# Fitting a minibinder to a Deinococcus NUDIX protein

The site on this NUDIX domain-containing protein from Deinococcus mixes greasy side chains with amides, charges and exposed backbone, spread over strands and loops. A binder has to cover the nonpolar parts without stranding polar groups that would otherwise bond to water.

Target sequence: MRQGAVHATGATVTRRVPRSDRPDKVLIYLVRGDRLLVFQRASGRKVRATLEVPKGGLRPMETAVQAAQRECLEESGLEALSLTPLHVWQFRPEGKKRTQTWQAFWGEAPLETLDAFVHGVTGEGKDHGRHFHFQFVPIEGLVLSPGHDEALQALRQQCTFP

The starting binder, a 94-residue helical minibinder: NNMTKEEIEKQIDFLKEKKDIPLNKMESILDRLDDKLKDAIKDVRGSGLSGDEKEEEIDKIYFARMDHNLVINAKFMPPIHELEYQISELEDLL

Co-folded model of the target and the binder:
């Protein structure tokens, strides 16, 4: 039996904007021109239908931007030194009873980043030892994993209004 | 609004049934692609390639699947997301 609803979602996006400066999750949108760095999970599980950006929780005493930089490094191997807040929303992941607050950050990918690459996830999280397959894809028309789409409208505005 | 609770619940059920059509079709395609992916990886692992060459070939297989996922998501997910949004709005009325 395959685990997870890789192809569809029971997840919903709520419209409430939280006032807290400590989101439950941070998400990192790295761009190069009109393309977004996304990944697909590969090892140990059925390949997911939708694509993701790096995401993770905060450690005690971390600010949201510090967590974003750390998660980006752990999950992609990239140093994202210049991240800008992009969007905050509430999202209830499939199978969870509680709504989470998610905060997106965006920045330009480091100049030397390959167009496609594989990264072995580091750190102590559940994804340790997994391999993520990264690729820059056009932002236009892009559909991501549930919840990850919420920041795309804001991101497109950043790319359209230089 | 002018809908009763029962009318809202009935509309939600209708929209869920409507959503299942593209969802089930998409899932059938993805399941077939998952089987092909597993077979392709199995062929590489059973080949005479070196360990490094096997890793490279497996990576190419995953990147090709990623390209298929982009196309499939673009085709099927927008109508599914629209129906999910409509369902969510009705659920908020309950």
């Amino acid at each position: 039996m395959r685990q997870g609803a890789v192809h569809a979602t029971g997840a919903t996006v709520t419209r409430r904007v939280p006032r807290s400066d400590r989101p439950d999750k941070v998400l990192i949108y790295l761009v190069r021109g009109d393309r977004l760095l996304v990944f697909q999970r590969a090892s140990g599980r059925k390949v997911r239908a939708t694509l993701e950006v790096p995401k993770g929780g905060l450690r005690p005493m971390e600010t949201a931007v510090q967590a974003a930089q750390r998660e980006c490094l752990e999950e992609s191997g990239l140093e994202a030194l210049s991240l800008t807040p992009l969007h905050v929303w509430q999202f209830r992941p499939e199978g969870k009873k509680r709504t989470q607050t998610w905060q997106a950050f965006w920045g330009e990918a480091p100049l030397e980043t390959l167009d496609a690459f594989v990264h072995g996830v580091t750190g102590e999280g559940k994804d340790h030892g997994r391999h993520f397959h990264f690729q820059f894809v056009p932002i236009e028309g892009l559909v991501l994993s549930p919840g990850h789409d919420e920041a795309l409208q804001a991101l497109r505005q950043q790319c359209t209004f230089p | 609004n002018n809908m009763t609770k029962e009318e809202i619940e009935k509309q939600i059920d209708f929209l869920k049934e409507k959503k299942d059509i593209p969802l089930n079709k998409m899932e059938s395609i993805l399941d077939r692609l998952d089987d092909k992916l597993k077979d392709a990886i199995k062929d590489v692992r059973g080949s005479g390639l070196s360990g490094d060459e096997k890793e490279e070939e497996i990576d190419k297989i995953y990147f090709a699947r990623m390209d298929h996922n982009l196309v499939i998501n673009a085709k099927f997910m927008p109508p599914i997301h629209e129906l999910e949004y409509q369902i969510s709005e009705l659920e908020d009325l309950l």

All structures here are computer models, and every effect on binding is calculated from them rather than measured. Swaps are always in the binder, and each trial builds on the running best, initially the starting design.

## 1. N69D/Y85K

N69, in the binder's second helix, hydrogen-bonds to target Q40 and the R48 backbone and rests against A49. Y85 has no steady partner. For binding to the target, N69D/Y85K is predicted to be detrimental, and is dropped.

D69 keeps only the Q40 bond, and the binder shifts, its L37 and Y62 leaving target V47. That lost packing may be the cost, though either swap could be responsible.

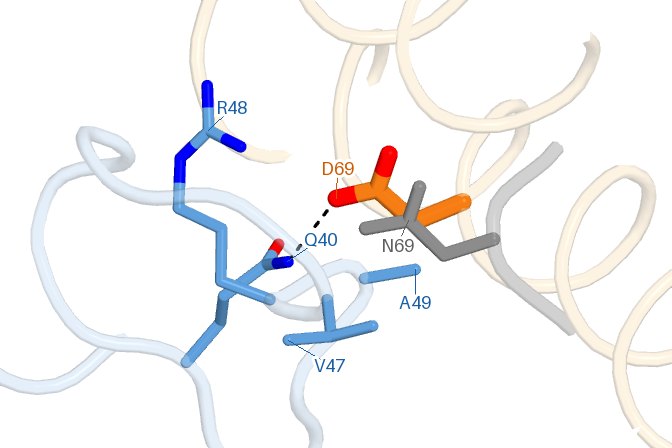
N69D beside target Q40, V47, R48 and A49, with the old side chain gray, the new one orange and the target blue. The close-ups each come from a single predicted structure, whose polar contacts are dashed; the text follows the consensus of the predictions, so the two can differ.

## 2. R65K/N69D

Binder R65 grazes target Q40 and V47, while N69 meets Q40, R48 and A49. Following R65K/N69D, predicted binding is essentially unaltered, so the running best stays.

The binder again shifts and loses packing on target V47, but D69 now lies against Q40 and A49, and binder M66 reaches target H133. Gains and losses may cancel.

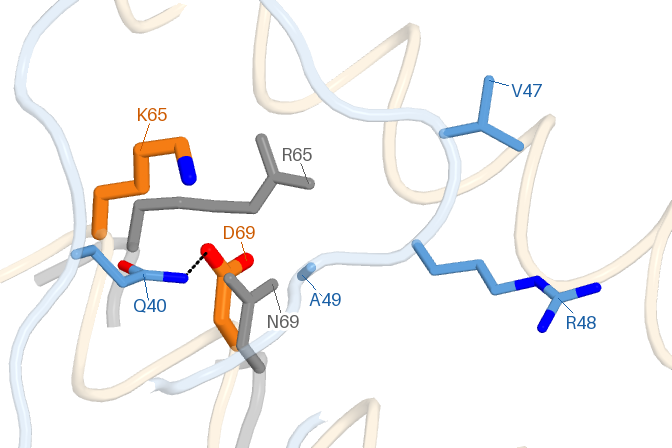
R65K and N69D with target Q40, V47, R48 and A49.

## 3. N73R/M77D

Binder N73 bonds to the backbone of target A49 and touches T50 and V143; M77 also covers V143. N73R/M77D seems to diminish predicted affinity greatly, and is discarded.

No reliable bound structure emerges. Putting charges beside a nonpolar valine is a plausible cause.

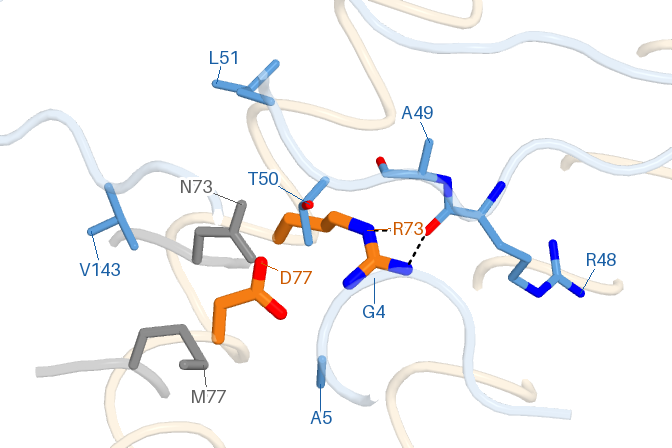
N73R and M77D near target A49, T50, L51 and V143.

## 4. E27S/K38D

Neither E27 nor K38, both in the binder's first helix, touches the target steadily. For predicted binding, E27S/K38D is strongly detrimental, and is set aside.

The model cannot place this binder with confidence, and the earlier contacts do not explain why.

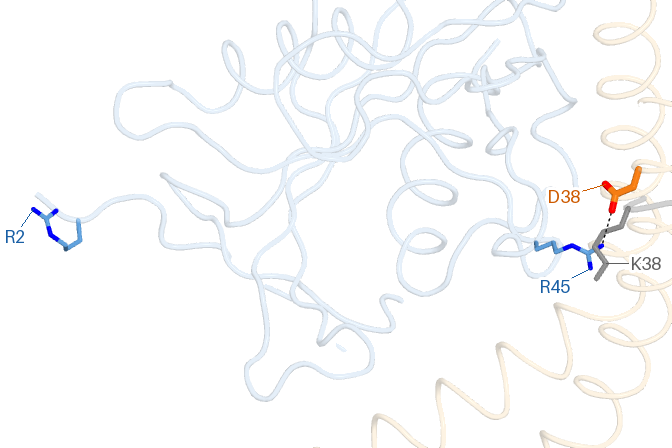
K38D with target R2 and R45.

## 5. L70V/M77L

Binder L70 sits against target L51 and V137, and M77 against V143. Following L70V/M77L, predicted binding is enhanced, and this becomes the running best.

Both new residues keep those partners. Binder F63 adds packing on target Q135 and P78 on V143, while Y62 loses its Q40 bond and V47 contact. Shorter, branched side chains may seat the helix more snugly, but the credit belongs to the pair.

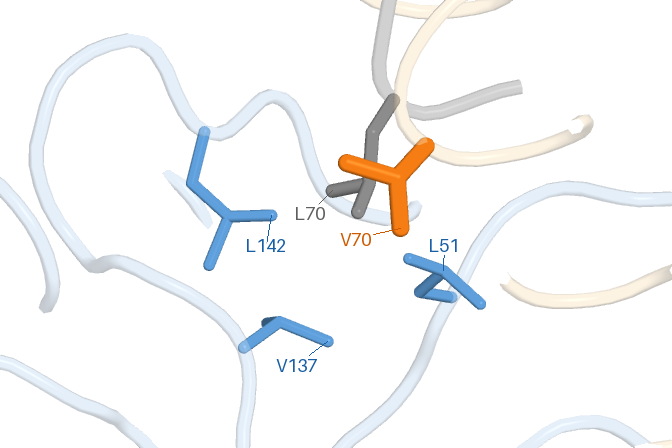
L70V with target L51, V137 and L142.

## 6. H81K

Binder H81 only brushes target V143. H81K seems to leave predicted affinity intact, and is not adopted.

The binder shifts, and K81 forms a salt bridge with target D149 and a hydrogen bond to the L144 backbone. These bonds may only just repay the cost of taking water away from the lysine.

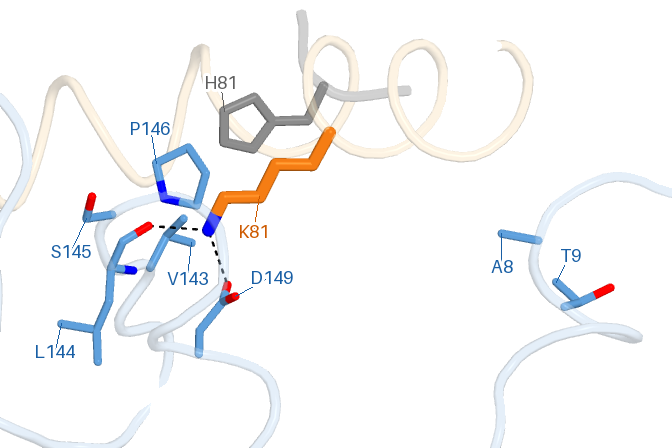
H81K near target V143, L144, P146 and D149.

## 7. D59N/M66Y

Binder D59 touches target V118 and hydrogen-bonds to H133. M66 nestles among target V38, F39, Q40, L51 and Q135. For binding to the target, D59N/M66Y is predicted to be highly detrimental, and is dropped.

No trustworthy pose results. A rigid ring may not fit where flexible methionine does, although losing the charge at 59 could also matter.

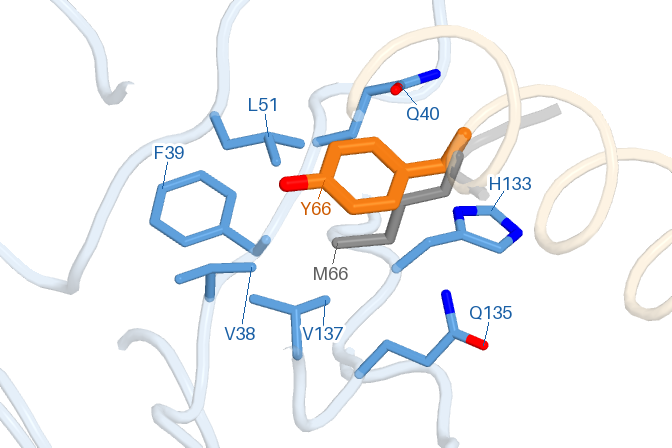
M66Y laid onto the earlier design's pose, among target V38, F39, Q40, L51 and Q135.

## 8. E84K

E84, late in the binder's second helix, has no steady target contact. Following E84K, predicted binding is enhanced, and the swap joins the running best.

K84 forms a salt bridge with target E94, so the reversal probably turns repulsion into attraction. Binder Y62 and R65 also settle onto target V47, and H81 onto P146.

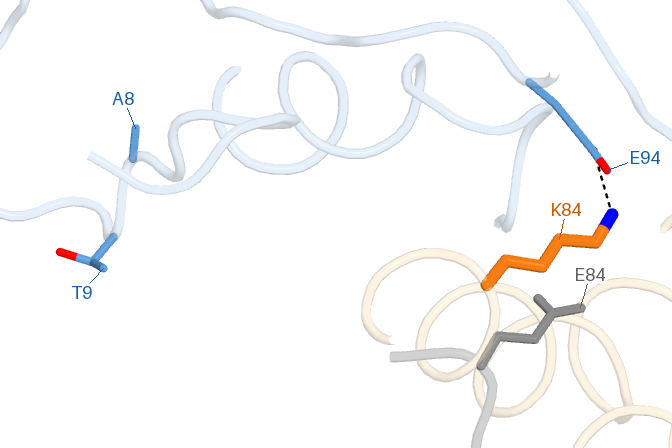
E84K with target A8, T9 and E94.

## 9. R45E/Y62F/N69D

The binder's R45, in its first helix, has no steady partner. Y62 lies against target A42, V47 and H133, and N69 bonds to Q40. R45E/Y62F/N69D seems to enhance predicted affinity, and all three swaps are carried forward.

Binder E45 forms a salt bridge with the target's R45, against which binder I41 and K42 now pack. F62 keeps the tyrosine's partners, and D69 keeps target Q40 and adds A49. Charge matching is an appealing explanation, but no swap is isolated, and N69D has already appeared in variants that brought no gain.

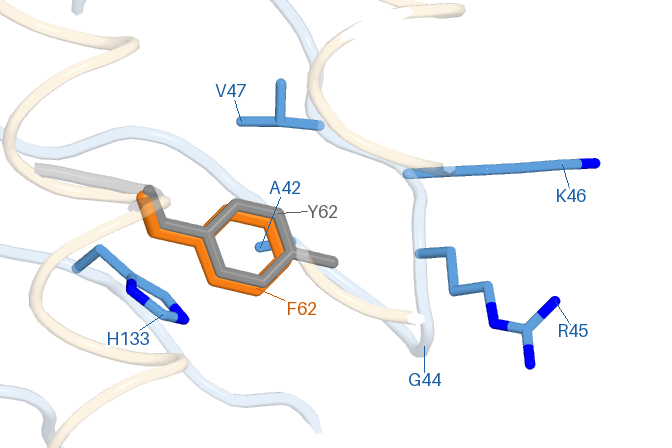
Y62F with target A42, V47 and H133.

## 10. F62L/A74L

Binder F62 covers target A42, V47 and H133, while A74 skims G141 and V143. For predicted binding, F62L/A74L is severely detrimental, and is rejected.

L62 retains only target H133, L74 presses on G141, and neighbouring binder F63 loses packing on target V118 and Q135. Leucine may be too small to replace the ring at 62, too large at 74, or both.

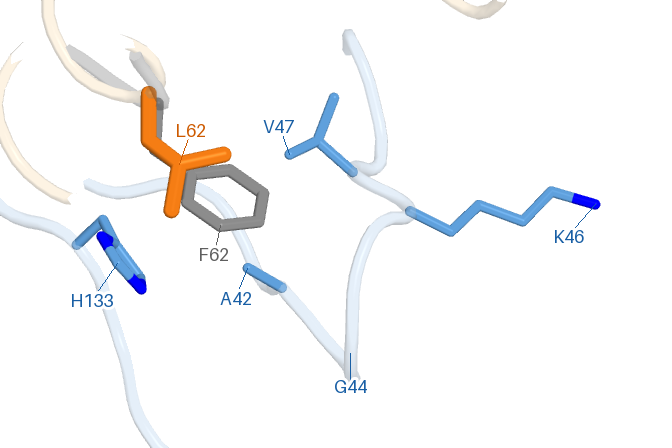
F62L with target A42, V47 and H133.

## 11. I41D

I41, in the binder's first helix, lies against target R45. Following I41D, predicted binding is reduced, so isoleucine stays.

D41 makes a salt bridge with that arginine, but packing on it by binder positions 41 and 42 disappears. With binder E45 already supplying a countercharge, nonpolar cover is probably worth more than another acid.

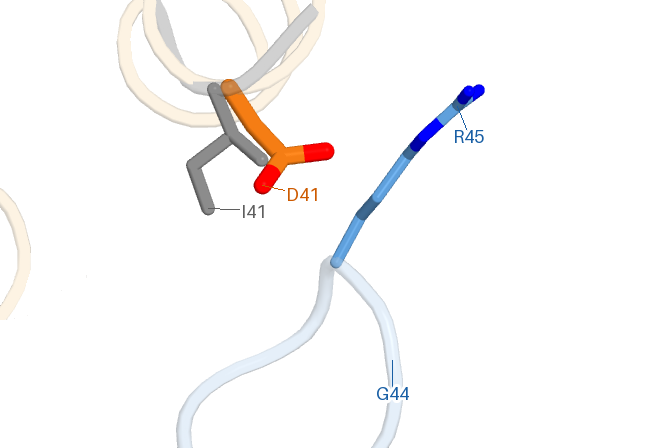
I41D with target G44 and R45.

## 12. D67H/D69L/N73M

Binder D67 is in faint contact with target Q135. D69 bonds to target Q40 and touches A49, and N73 bonds to the A49 backbone. D67H/D69L/N73M seems to diminish predicted affinity sharply, and is discarded.

H67 finds no steady partner. L69 packs against target Q40 and L51, and M73 against T50, L51 and L144, but their predecessors' hydrogen bonds are gone. The binder shifts, and its first helix loses packing on target R45 and V47. Extra greasy contact apparently cannot replace the polar bonds that position the binder.

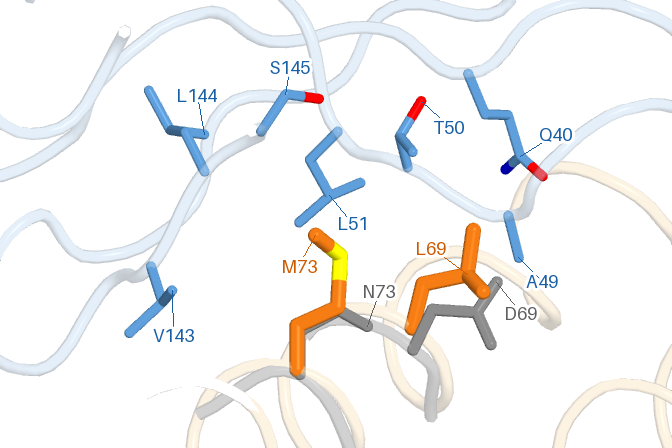
D69L and N73M near target Q40, A49, T50, L51 and L144.

## 13. F63N/P78Y

Binder F63 spreads over target A116, F117, V118, H133 and Q135, and its backbone bonds to Q135. P78 touches target V143. For binding to the target, F63N/P78Y is predicted to be very detrimental, and is dropped.

The model finds no convincing placement. Small, polar asparagine probably cannot cover the ring's broad footprint, though replacing the proline may contribute.

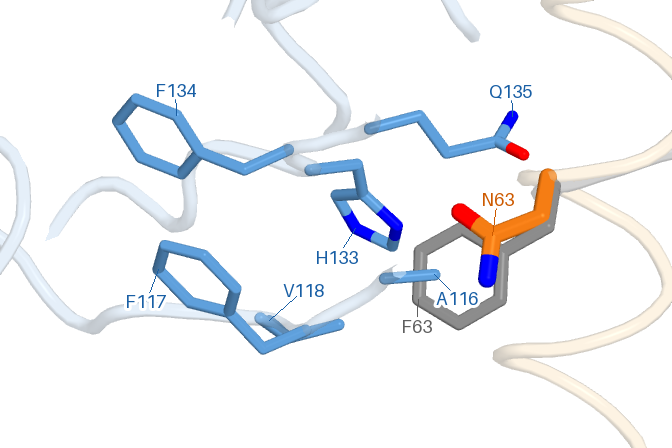
F63N laid onto the earlier design's pose, beside target A116, F117, V118, H133 and Q135.

## 14. V70F/A74F/H81W

Binder V70 meets target L51 and V137, A74 grazes G141 and V143, and H81 rests on P146. Following V70F/A74F/H81W, predicted binding is reduced, and the running best stands.

The rings reach more of the target loop between P138 and P146, yet the first helix loses some packing on target V47 and R45, and binder F63 loses its backbone bond to target Q135. Bulk at one end may loosen the other.

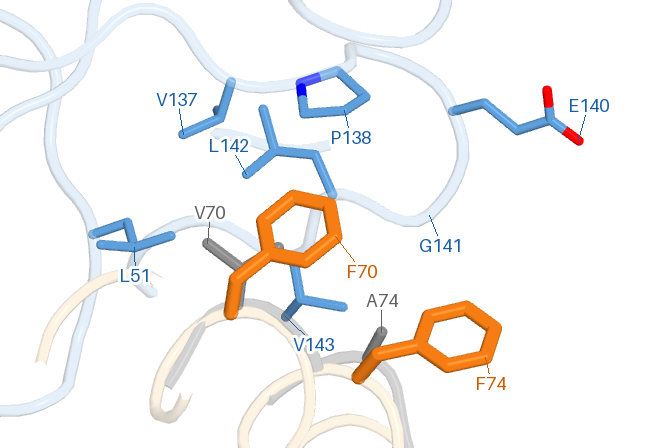
V70F and A74F near target L51, V137, P138, G141 and V143.

## 15. D67Q/D69A/P78L

Binder D67 brushes target Q135, D69 engages Q40 and A49, and P78 touches V143. D67Q/D69A/P78L seems to diminish predicted affinity markedly, and is set aside.

Q67 gains a hydrogen bond to target Q135, but A69 cannot bond to Q40, L78 leaves V143, and first-helix packing thins. As in trial 12, losing the polar group at 69 is a likely contributor.

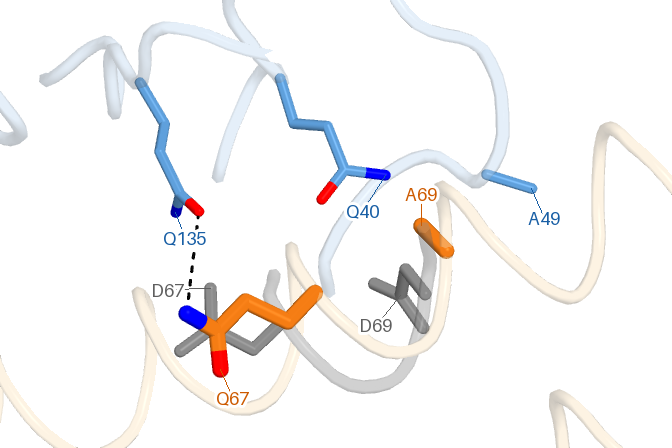
D67Q and D69A with target Q40, A49 and Q135.

## 16. L37Y/M66Y/L77I

Binder L37 contacts target V47, M66 sits among F39, Q40, L51, H133 and Q135, and L77 covers V143. For predicted binding, L37Y/M66Y/L77I is strongly detrimental, and is rejected.

No dependable complex forms in the model. Trial 7 ends the same way and shares M66Y, which casts suspicion on that tyrosine, although it is never tried alone.

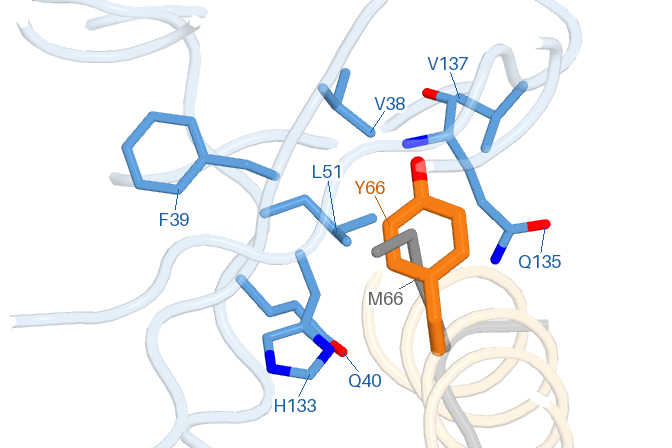
M66Y laid onto the earlier design's pose, among target F39, Q40, L51, H133 and Q135.

## The overall best

The design from trial 9, carrying R45E/Y62F/N69D/L70V/M77L/E84K, is the overall best. It has a confidently modelled interface and is predicted to bind far better than the start.

Its sequence: NNMTKEEIEKQIDFLKEKKDIPLNKMESILDRLDDKLKDAIKDVEGSGLSGDEKEEEIDKIFFARMDHDVVINAKFLPPIHELKYQISELEDLL

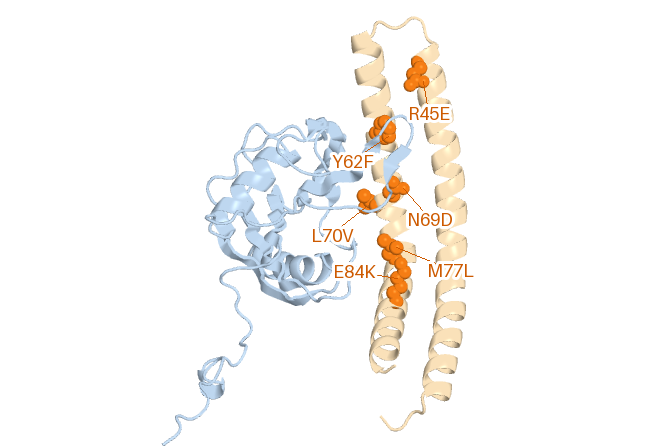
The final complex, with the target pale blue, the binder pale orange and side chains that differ from the start as orange spheres.

## What this target wants

The predictions favor a nonpolar core along the binder's second helix: an aromatic ring at 62 over target A42, V47 and H133, phenylalanine at 63 over A116 to V118, and flexible methionine at 66. Moderate aliphatic residues suit 70, against target L51 and V137, and 77, against V143 alongside the binder's P78. Small polar side chains at 69 and 73 answer target Q40 and the A49 backbone.

At the edges, the models favor lysine at 84 for target E94, and isoleucine at 41 with glutamate at 45 for target R45. Binder L37 covers target V47, while S88 and D92 bond to target R92.

The predictions argue against trading the packing at 41 for a charge. Less certainly, since these swaps come in groups, they disfavor shrinking 62 or 63, tyrosine at 66, bulk at 70 or 74, nonpolar residues at 69 or 73, charges at 73 or 77, and replacing P78. A new contact is worth little in these models if it costs established ones.